# Designing an antibody Fv against an HTH crp-type domain-containing protein

The target is an HTH crp-type domain-containing protein from Gammaproteobacteria.

Target sequence: MIALLEDVTFSAIDTRLSKVLLAEESGIITLTHQELATKLGSAREVISRHLKRFEAYGWVSLNRGTVTLLDTEALGKIADKH

Starting Fv, numbered sequentially along each chain: VH: QVQLQQSGAEVKKPGSSVKVSCKASGGNASKYWISWVRQAPGQGLEWMGGIIPLTGLINYAQKFQGRVTITADESTSTAYMELSSLRSEDTAVYYCAQDIIKYNYFQYWGKGTLVTVSS VL: SYVLTQPPSASGTPGQRVAISCSGSNSNIGGRKVHWYQQLPGAAPKLLIYSNNKRRSGVPDRFSGSNSGTSASLAISRLQSEDEADYYCAAGVRPNKGAVFGGGTKVTVL

The predicted pose of the binder on its target:
Amino acid sequence: MIALLEDVTFSAIDTRLSKVLLAEESGIITLTHQELATKLGSAREVISRHLKRFEAYGWVSLNRGTVTLLDTEALGKIADKH
Amino acid sequence: QVQLQQSGAEVKKPGSSVKVSCKASGGNASKYWISWVRQAPGQGLEWMGGIIPLTGLINYAQKFQGRVTITADESTSTAYMELSSLRSEDTAVYYCAQDIIKYNYFQYWGKGTLVTVSS
Amino acid sequence: SYVLTQPPSASGTPGQRVAISCSGSNSNIGGRKVHWYQQLPGAAPKLLIYSNNKRRSGVPDRFSGSNSGTSASLAISRLQSEDEADYYCAAGVRPNKGAVFGGGTKVTVL
Repeated sequence: MIALLEDVTFSAIDTRLSKVLLAEESGIITLTHQELATKLGSAREVISRHLKRFEAYGWVSLNRGTVTLLDTEALGKIADKH
Repeated sequence: QVQLQQSGAEVKKPGSSVKVSCKASGGNASKYWISWVRQAPGQGLEWMGGIIPLTGLINYAQKFQGRVTITADESTSTAYMELSSLRSEDTAVYYCAQDIIKYNYFQYWGKGTLVTVSS
Repeated sequence: SYVLTQPPSASGTPGQRVAISCSGSNSNIGGRKVHWYQQLPGAAPKLLIYSNNKRRSGVPDRFSGSNSGTSASLAISRLQSEDEADYYCAAGVRPNKGAVFGGGTKVTVL
């Protein structure tokens, strides 16, 4: 119980964002930045900033209202952090 | 199951262009990234470039930059590779290969298209 | 640019074990996952092993893969005549879904 609440409460936004992105089987996420922010309990501007950083690393592509996974191995490493 | 059907063999003269097609059937075609891989006679596999049809994102191998154009028509689930300024060294079998965007390996391959460049 | 290097050939007699190495530039795979393709004479390549060590459905368990971080390896145990083929390692490279293949290894069954 407590471990689950601490996991939800204390997870870094990068880790949680990576998990949400990787959950999409196709590798194309059509959720808006606002919808992602709502899902993650964050502000749209925060999610946009993190996604732009992922794009700068070459891990995703941001265009046409979508997030396209380019490097699922890198995202997986981030998602596996506790 | 995804099946990839490629256009037929072509014979071309040096200096001309060739455009090879790759039509996908079965599966969820809009979710694929598509690559072109060639193999000269007796040689290894050489990645040429690829496209994500849904977003139009394209990447070319540096060796082919400026000579290769990769396009896709998502409404027909078809990708195209056009190679210009052909030389005899471009004689090869040209494969299309793909899988869903999440993966970075190729589970599905076309049978290949032989392009012969001779004068 | 990133290069994967394989020995040009390997051989064995039926029943033996053959291993094929795949080395990255500067002996560094760099955390990349390595995939292996089999190409029988006259055929298109076929995915054999993905993500270092996972067998594609229908691939016999005598095929195995590994990745030490500095190099990857494909092993064929209990070698059979139908294993005579070319074998290619491959990995993704950046940016934007780039890919690289090793030069290929011709396996001969003596």

All structures and changes in binding described here are computed, not measured.

## The CDR-H2 loop and its surroundings

Problem: Is there a binding penalty from heavy-chain Leu54His with Gly56Phe?

Solution: Yes, a penalty is predicted. The backbone of Leu54 hydrogen-bonds to target Arg64, while Gly56 has no stable contact. The variant cannot be placed reliably on the target, perhaps because two rings crowd this loop.

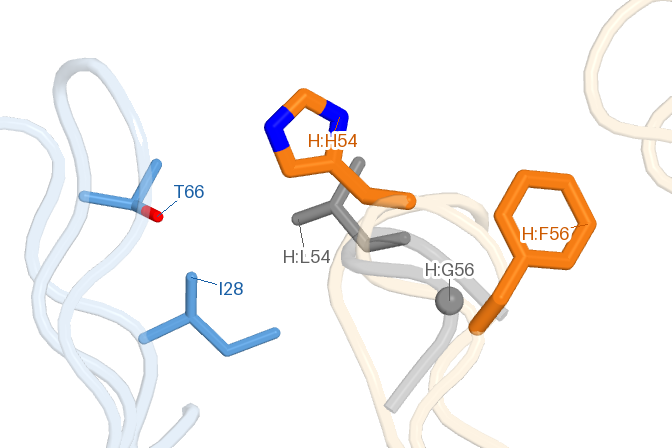
Heavy-chain Leu54His and Gly56Phe near target Ile28 and Thr66, with old side chains gray, new ones orange and target residues blue. Dashes in these pictures mark polar contacts in a single prediction; some don't hold up in repeat predictions, and the text doesn't count them.

Problem: Does heavy-chain Leu54Phe alone improve binding?

Solution: No, it makes predicted binding worse. Phenylalanine has the same backbone groups to offer target Arg64, yet the model finds no dependable pose. The ring's shape is a likelier culprit than its hydrophobicity, which leucine shares.

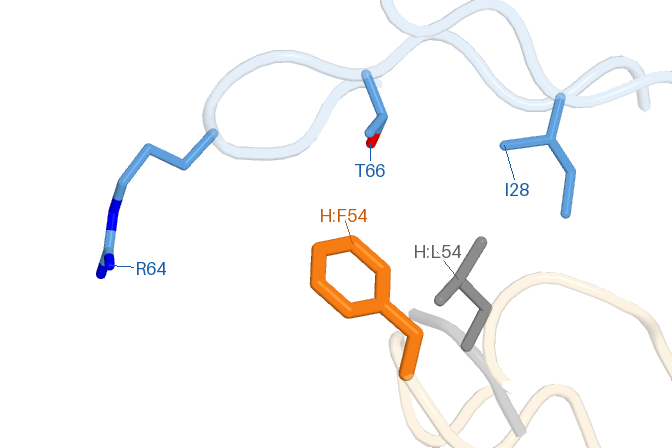
Heavy-chain Leu54Phe near target Ile28, Arg64 and Thr66.

Problem: Could heavy-chain Lys31Asn with Thr55Asp boost affinity?

Solution: No, they are expected to reduce it. Lys31 only grazes target Ser26, and Thr55 brushes target Asn63, Arg64 and Thr66. The variant's placement is uncertain, and such light contacts do not explain the loss.

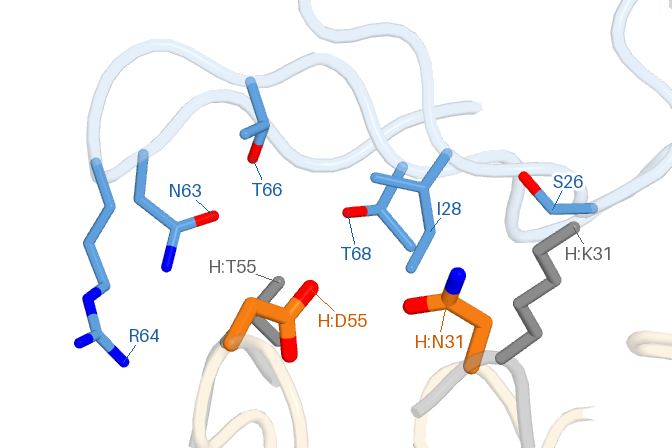
Heavy-chain Lys31Asn and Thr55Asp, laid onto the earlier pose, near target Ser26, Asn63, Arg64 and Thr66.

Problem: Do heavy-chain Ile52Leu and light-chain Arg32Leu carry a penalty?

Solution: Yes, the model predicts one. Ile52 rests against target Thr68, while Arg32 has no lasting contact. No reliable pose emerges, and either the altered branching or the lost charge could be responsible.

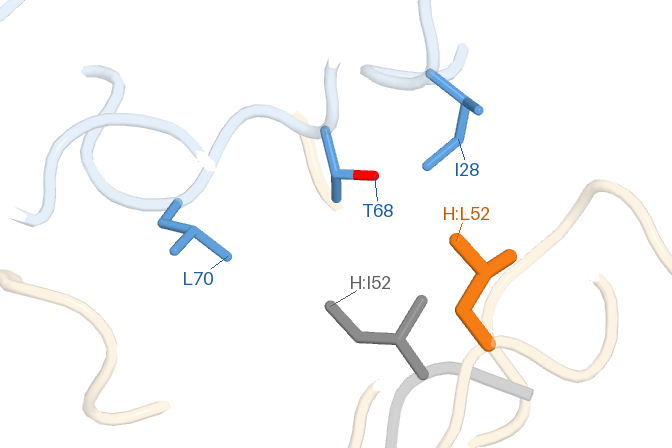
Heavy-chain Ile52Leu near target Ile28, Thr68 and Leu70.

Problem: Does heavy-chain Trp33Phe with Ile52Val improve binding?

Solution: Yes, predicted binding improves, and this becomes the best design so far. Phe33 grazes target Ile28, where tryptophan had no stable contact, and position 52 shifts from target Thr68 to Ile28. Heavy-chain Ile100 gains target Glu25, while light-chain Lys97 leaves target Leu70. The smaller pair may fit better around the hydrophobic Ile28.

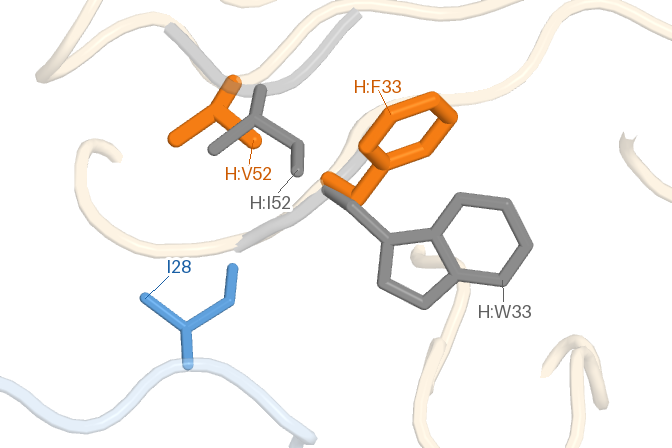
Heavy-chain Trp33Phe and Ile52Val near target Ile28, with the old binder laid onto the new pose.

## The CDR-H1, CDR-H2 and CDR-L3 loops

Problem: Could heavy-chain Lys31Thr with light-chain Asn96Trp raise affinity?

Solution: No, modelled affinity falls. In the best design so far, Lys31 hydrogen-bonds to target Thr30, and Asn96 lies against target Leu70, bonding backbone to backbone. The variant has no trustworthy pose; threonine may be too short, or tryptophan too large.

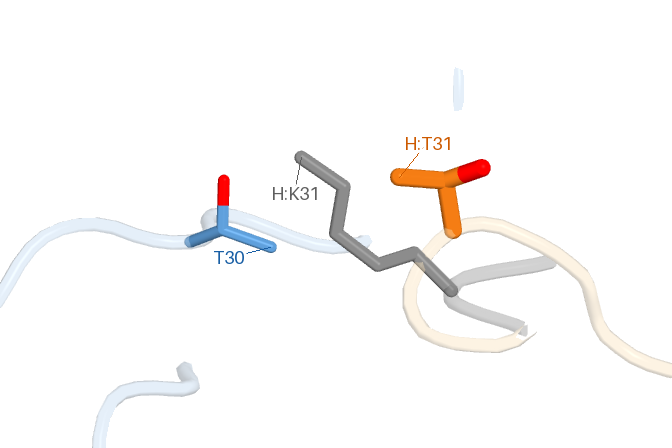
Heavy-chain Lys31Thr near target Thr30.

Problem: Is there any penalty from heavy-chain Ala29Ser with Thr55Asn?

Solution: None; a gain is predicted, and both mutations are kept. Position 29 has no steady contact either way. Thr55 lay against target Asn63 and Thr66, with a backbone hydrogen bond to Asn63. Asn55 bonds through its backbone to Asn63 and Arg64, and also bonds to target Thr66 and Thr68. An amide, both donor and acceptor, plausibly suits these hydroxyls, though it is not tested alone.

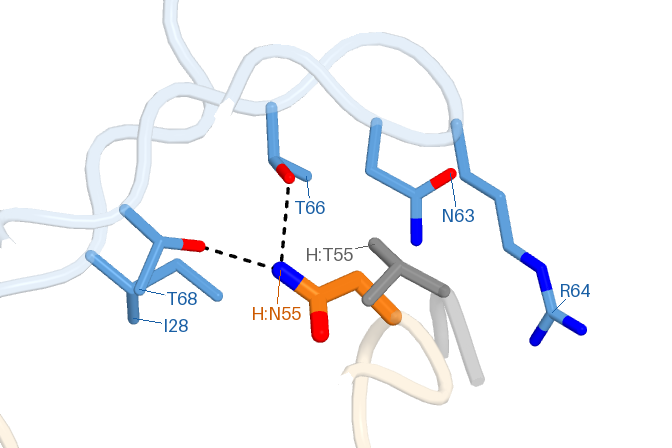
Heavy-chain Thr55Asn near target Asn63, Arg64, Thr66 and Thr68.

Problem: Does heavy-chain Tyr32Arg with light-chain Asn96Asp improve binding?

Solution: Yes, by a large predicted margin, and both carry forward. Neither residue at heavy-chain 32 holds a contact. Asn96 has by now lost its hold, whereas Asp96 presses against target Leu70. Light-chain Arg94 and Pro95 join it as Lys97 withdraws, and Arg94 bonds to Leu70's backbone. CDR-L3 appears better seated, but the credit cannot be divided.

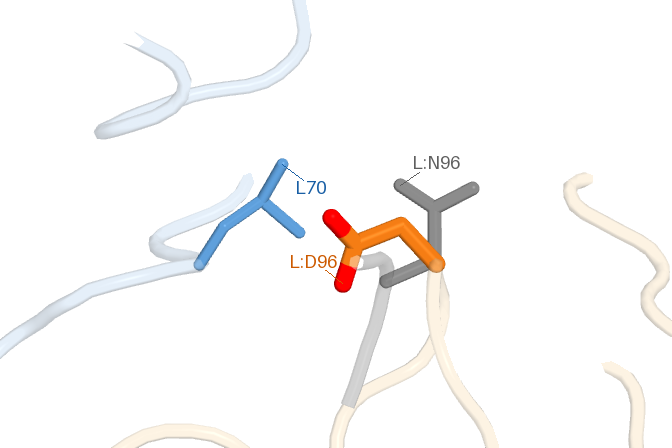
Light-chain Asn96Asp near target Leu70.

## The heavy-chain CDR-H2 and CDR-H3 loops

Problem: Could heavy-chain Gly56Ala with Ile101Pro strengthen binding?

Solution: No, they are expected to weaken it. Position 56 skims target Asn63 and Arg64 either way. Pro101 retains contact with target Ile28 and Thr68 but loses Gly27 and the backbone bond to Ser26, plausibly because proline has no amide hydrogen. Heavy-chain Asn55 also loses its bond to Arg64, although heavy-chain Lys102 gains contacts.

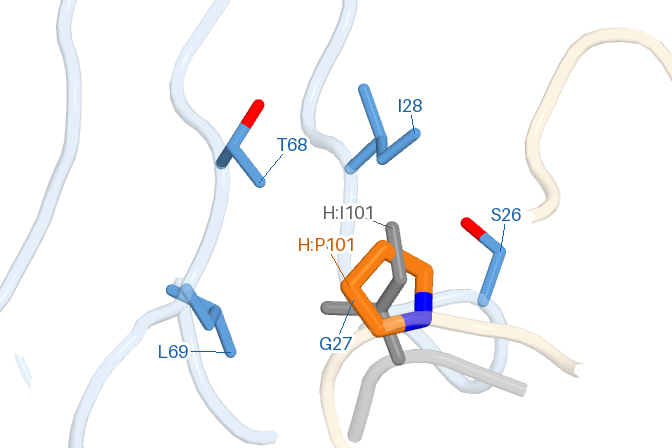
Heavy-chain Ile101Pro near target Ser26, Gly27, Ile28 and Thr68.

Problem: Does heavy-chain Val52Phe bring a penalty?

Solution: Yes, a large predicted one. Val52 now only brushes target Ile28, while Phe52 packs against both Ile28 and Thr68. Heavy-chain Ile101 loses those same partners, suggesting that the ring displaces it. New contacts with target Leu22 and Leu69 apparently do not compensate.

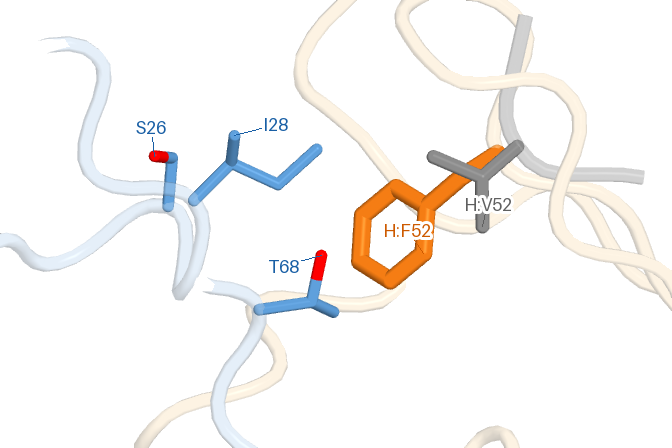
Heavy-chain Val52Phe near target Ser26, Ile28 and Thr68.

Problem: Does heavy-chain Asn55Thr with Lys102Arg improve binding?

Solution: No, computed binding is far worse. Restoring threonine reduces Asn55's hydrogen-bond network to glancing contacts. Arg102 keeps the bond to target Leu22's backbone but loses lysine's salt bridge with target Glu25, despite having the same charge. Heavy-chain Leu57 and Ile101 also leave target Thr68. Either mutation could account for the drop.

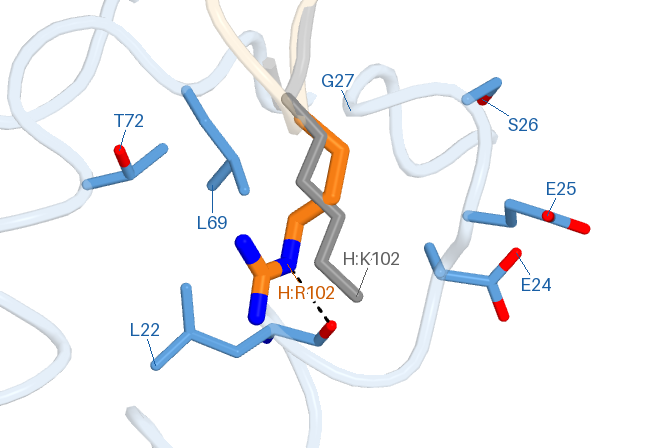
Heavy-chain Lys102Arg near target Leu22, Glu25 and Ser26.

## CDR-H3 and the light-chain loops

Problem: Could heavy-chain Tyr103Val with light-chain Lys33Pro boost affinity?

Solution: No, predicted affinity drops. Valine has no hydroxyl to maintain Tyr103's hydrogen bond to target Glu25, and proline gives up Lys33's faint contact with target Glu73. Heavy-chain Ile101 loses target Thr68, and a new salt bridge from heavy-chain Lys31 to target Glu24 seems insufficient compensation.

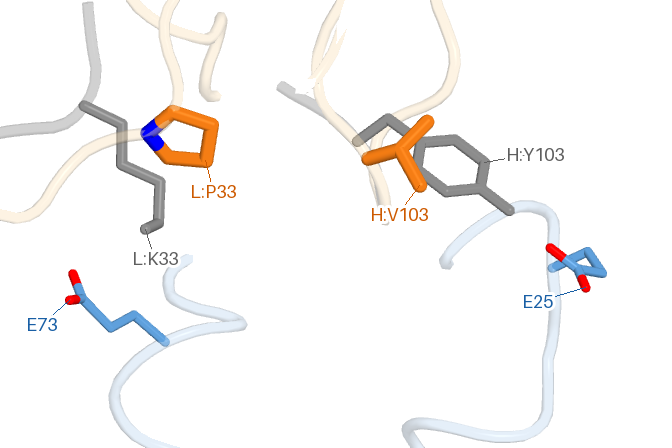
Heavy-chain Tyr103Val and light-chain Lys33Pro near target Glu25 and Glu73.

Problem: Is there a penalty from light-chain Arg94Leu with Asp96Leu?

Solution: Yes, a heavy one is predicted. Arg94 lies against target Leu70 and hydrogen-bonds to the backbone of target Gly58 and Leu70; Leu94 merely rests on target Asp71. Position 96 still touches Leu70. Though hydrophobic, Leu70 appears to need a polar partner for its backbone.

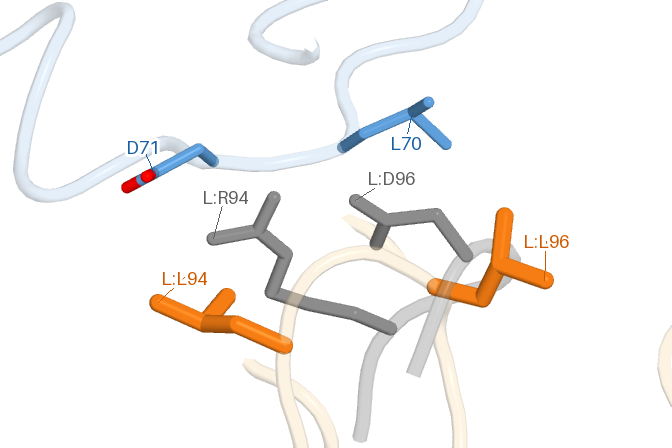
Light-chain Arg94Leu and Asp96Leu near target Leu70 and Asp71, with the old binder laid onto the new pose.

Problem: Does heavy-chain Asp99Asn improve binding?

Solution: Yes, modelled binding improves, and the mutation is kept. Neither residue has a stable target contact, but heavy-chain Lys102 gains a backbone-to-backbone bond with target Ser26. The effect is probably indirect: removing the charge may adjust CDR-H3 or ease repulsion from target Glu24 and Glu25.

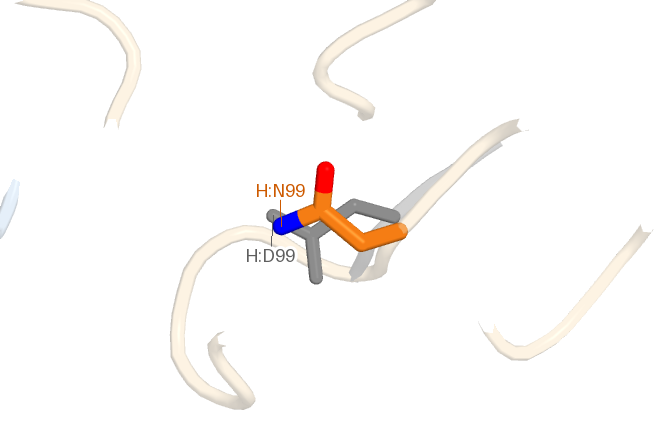
Heavy-chain Asp99Asn, with no target residue close enough to be drawn.

## The loops facing target Ile28, Thr68 and Leu70

Problem: Could heavy-chain Asn55Lys with light-chain Asp96Phe raise affinity?

Solution: No, a sharp fall is expected. The mutations replace Asn55's hydrogen-bonding amide and the compact side chain against target Leu70, and no credible pose remains. Lysine may be repelled by target Arg64, or phenylalanine may crowd CDR-L3.

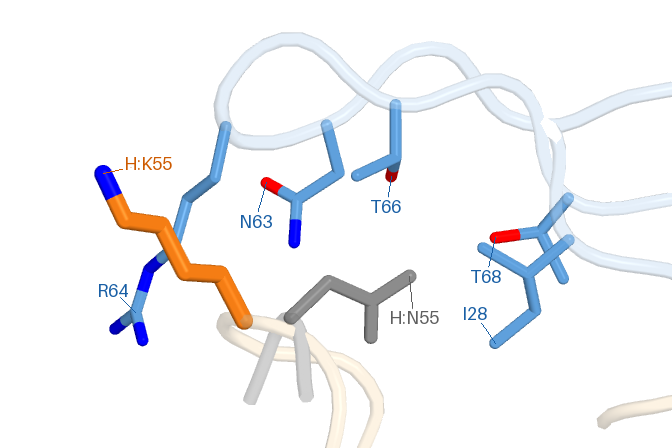
Heavy-chain Asn55Lys, laid onto the earlier pose, near target Asn63, Arg64, Thr66 and Thr68.

Problem: Does heavy-chain Val52Thr with Asn55Trp cost any binding?

Solution: Yes, a penalty is computed. Thr52 brushes target Ile28 just as valine does, but Trp55 keeps none of asparagine's bonds. The pose shifts, and heavy-chain Leu57 leaves target Asn63 and Thr68, although CDR-H3 gains some packing. The ring probably fits this polar patch poorly.

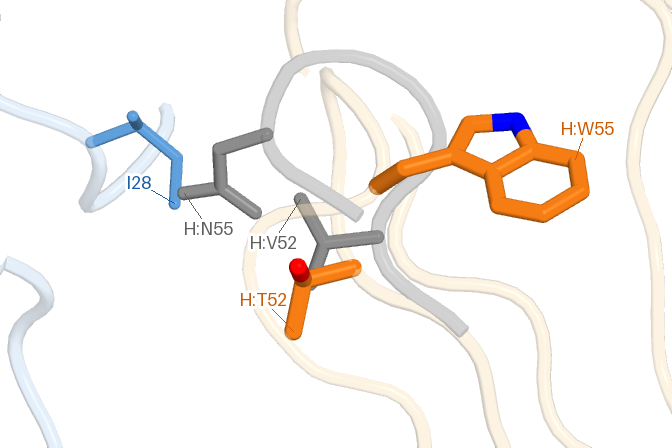
Heavy-chain Val52Thr and Asn55Trp near target Ile28, with the old binder laid onto the new pose.

Problem: Does heavy-chain Lys31Glu with light-chain Pro95Ile improve binding?

Solution: No, predicted binding is much worse. Lys31 lies against target Ser26 and Ile28, while Glu31 keeps only Ser26. Ile95 still touches target Leu70. Contacts explain little here; repulsion from target Glu24 or the loss of proline's rigidity may contribute.

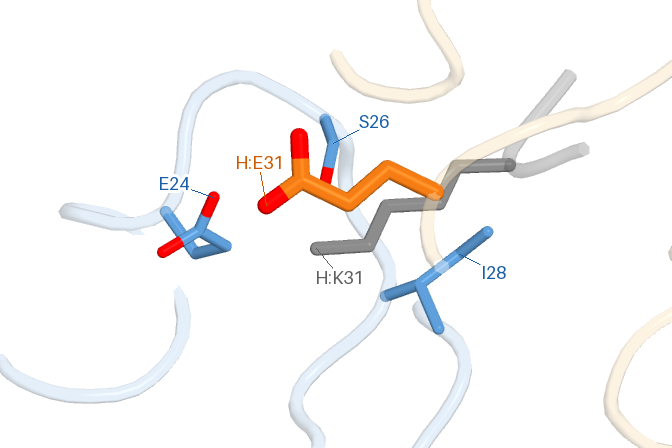
Heavy-chain Lys31Glu near target Glu24, Ser26 and Ile28.

## What this target wants from a binder

The best design overall is the Asp99Asn variant, with a confidently modelled interface and far better predicted binding than the start. It carries heavy-chain Ala29Ser, Tyr32Arg, Trp33Phe, Ile52Val, Thr55Asn and Asp99Asn, plus light-chain Asn96Asp.

Final sequence: VH: QVQLQQSGAEVKKPGSSVKVSCKASGGNSSKRFISWVRQAPGQGLEWMGGIVPLNGLINYAQKFQGRVTITADESTSTAYMELSSLRSEDTAVYYCAQNIIKYNYFQYWGKGTLVTVSS VL: SYVLTQPPSASGTPGQRVAISCSGSNSNIGGRKVHWYQQLPGAAPKLLIYSNNKRRSGVPDRFSGSNSGTSASLAISRLQSEDEADYYCAAGVRPDKGAVFGGGTKVTVL

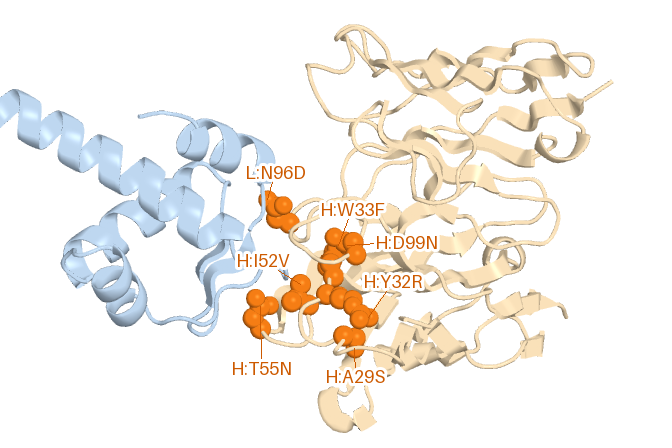
The final complex, with the target pale blue, the binder pale orange and side chains that differ from the start as orange spheres.

At the target's loop around Glu25, the predictions favor heavy-chain Lys102 for a salt bridge, Tyr103 for a hydrogen bond and neutral Asn99 nearby. Heavy-chain Ile101 and Lys102 pair with the backbone of target Ser26.

Around target Ile28, they favor aliphatic packing from heavy-chain Ile101, Leu54 and the stem of Lys31, with a small Val52. The target's polar stretch from Asn63 to Thr68 suits a compact amide, heavy-chain Asn55, flanked by Leu57. Target Leu70 suits light-chain Arg94, which bonds to its backbone, alongside Pro95 and Asp96.

The clearest predicted liability is phenylalanine at heavy-chain 52 or 54, each tested alone. Paired mutations also argue, less directly, against proline at heavy-chain 101, a negative charge at heavy-chain 31, replacing heavy-chain Asn55, and hydrophobic substitutions at light-chain 94 to 96.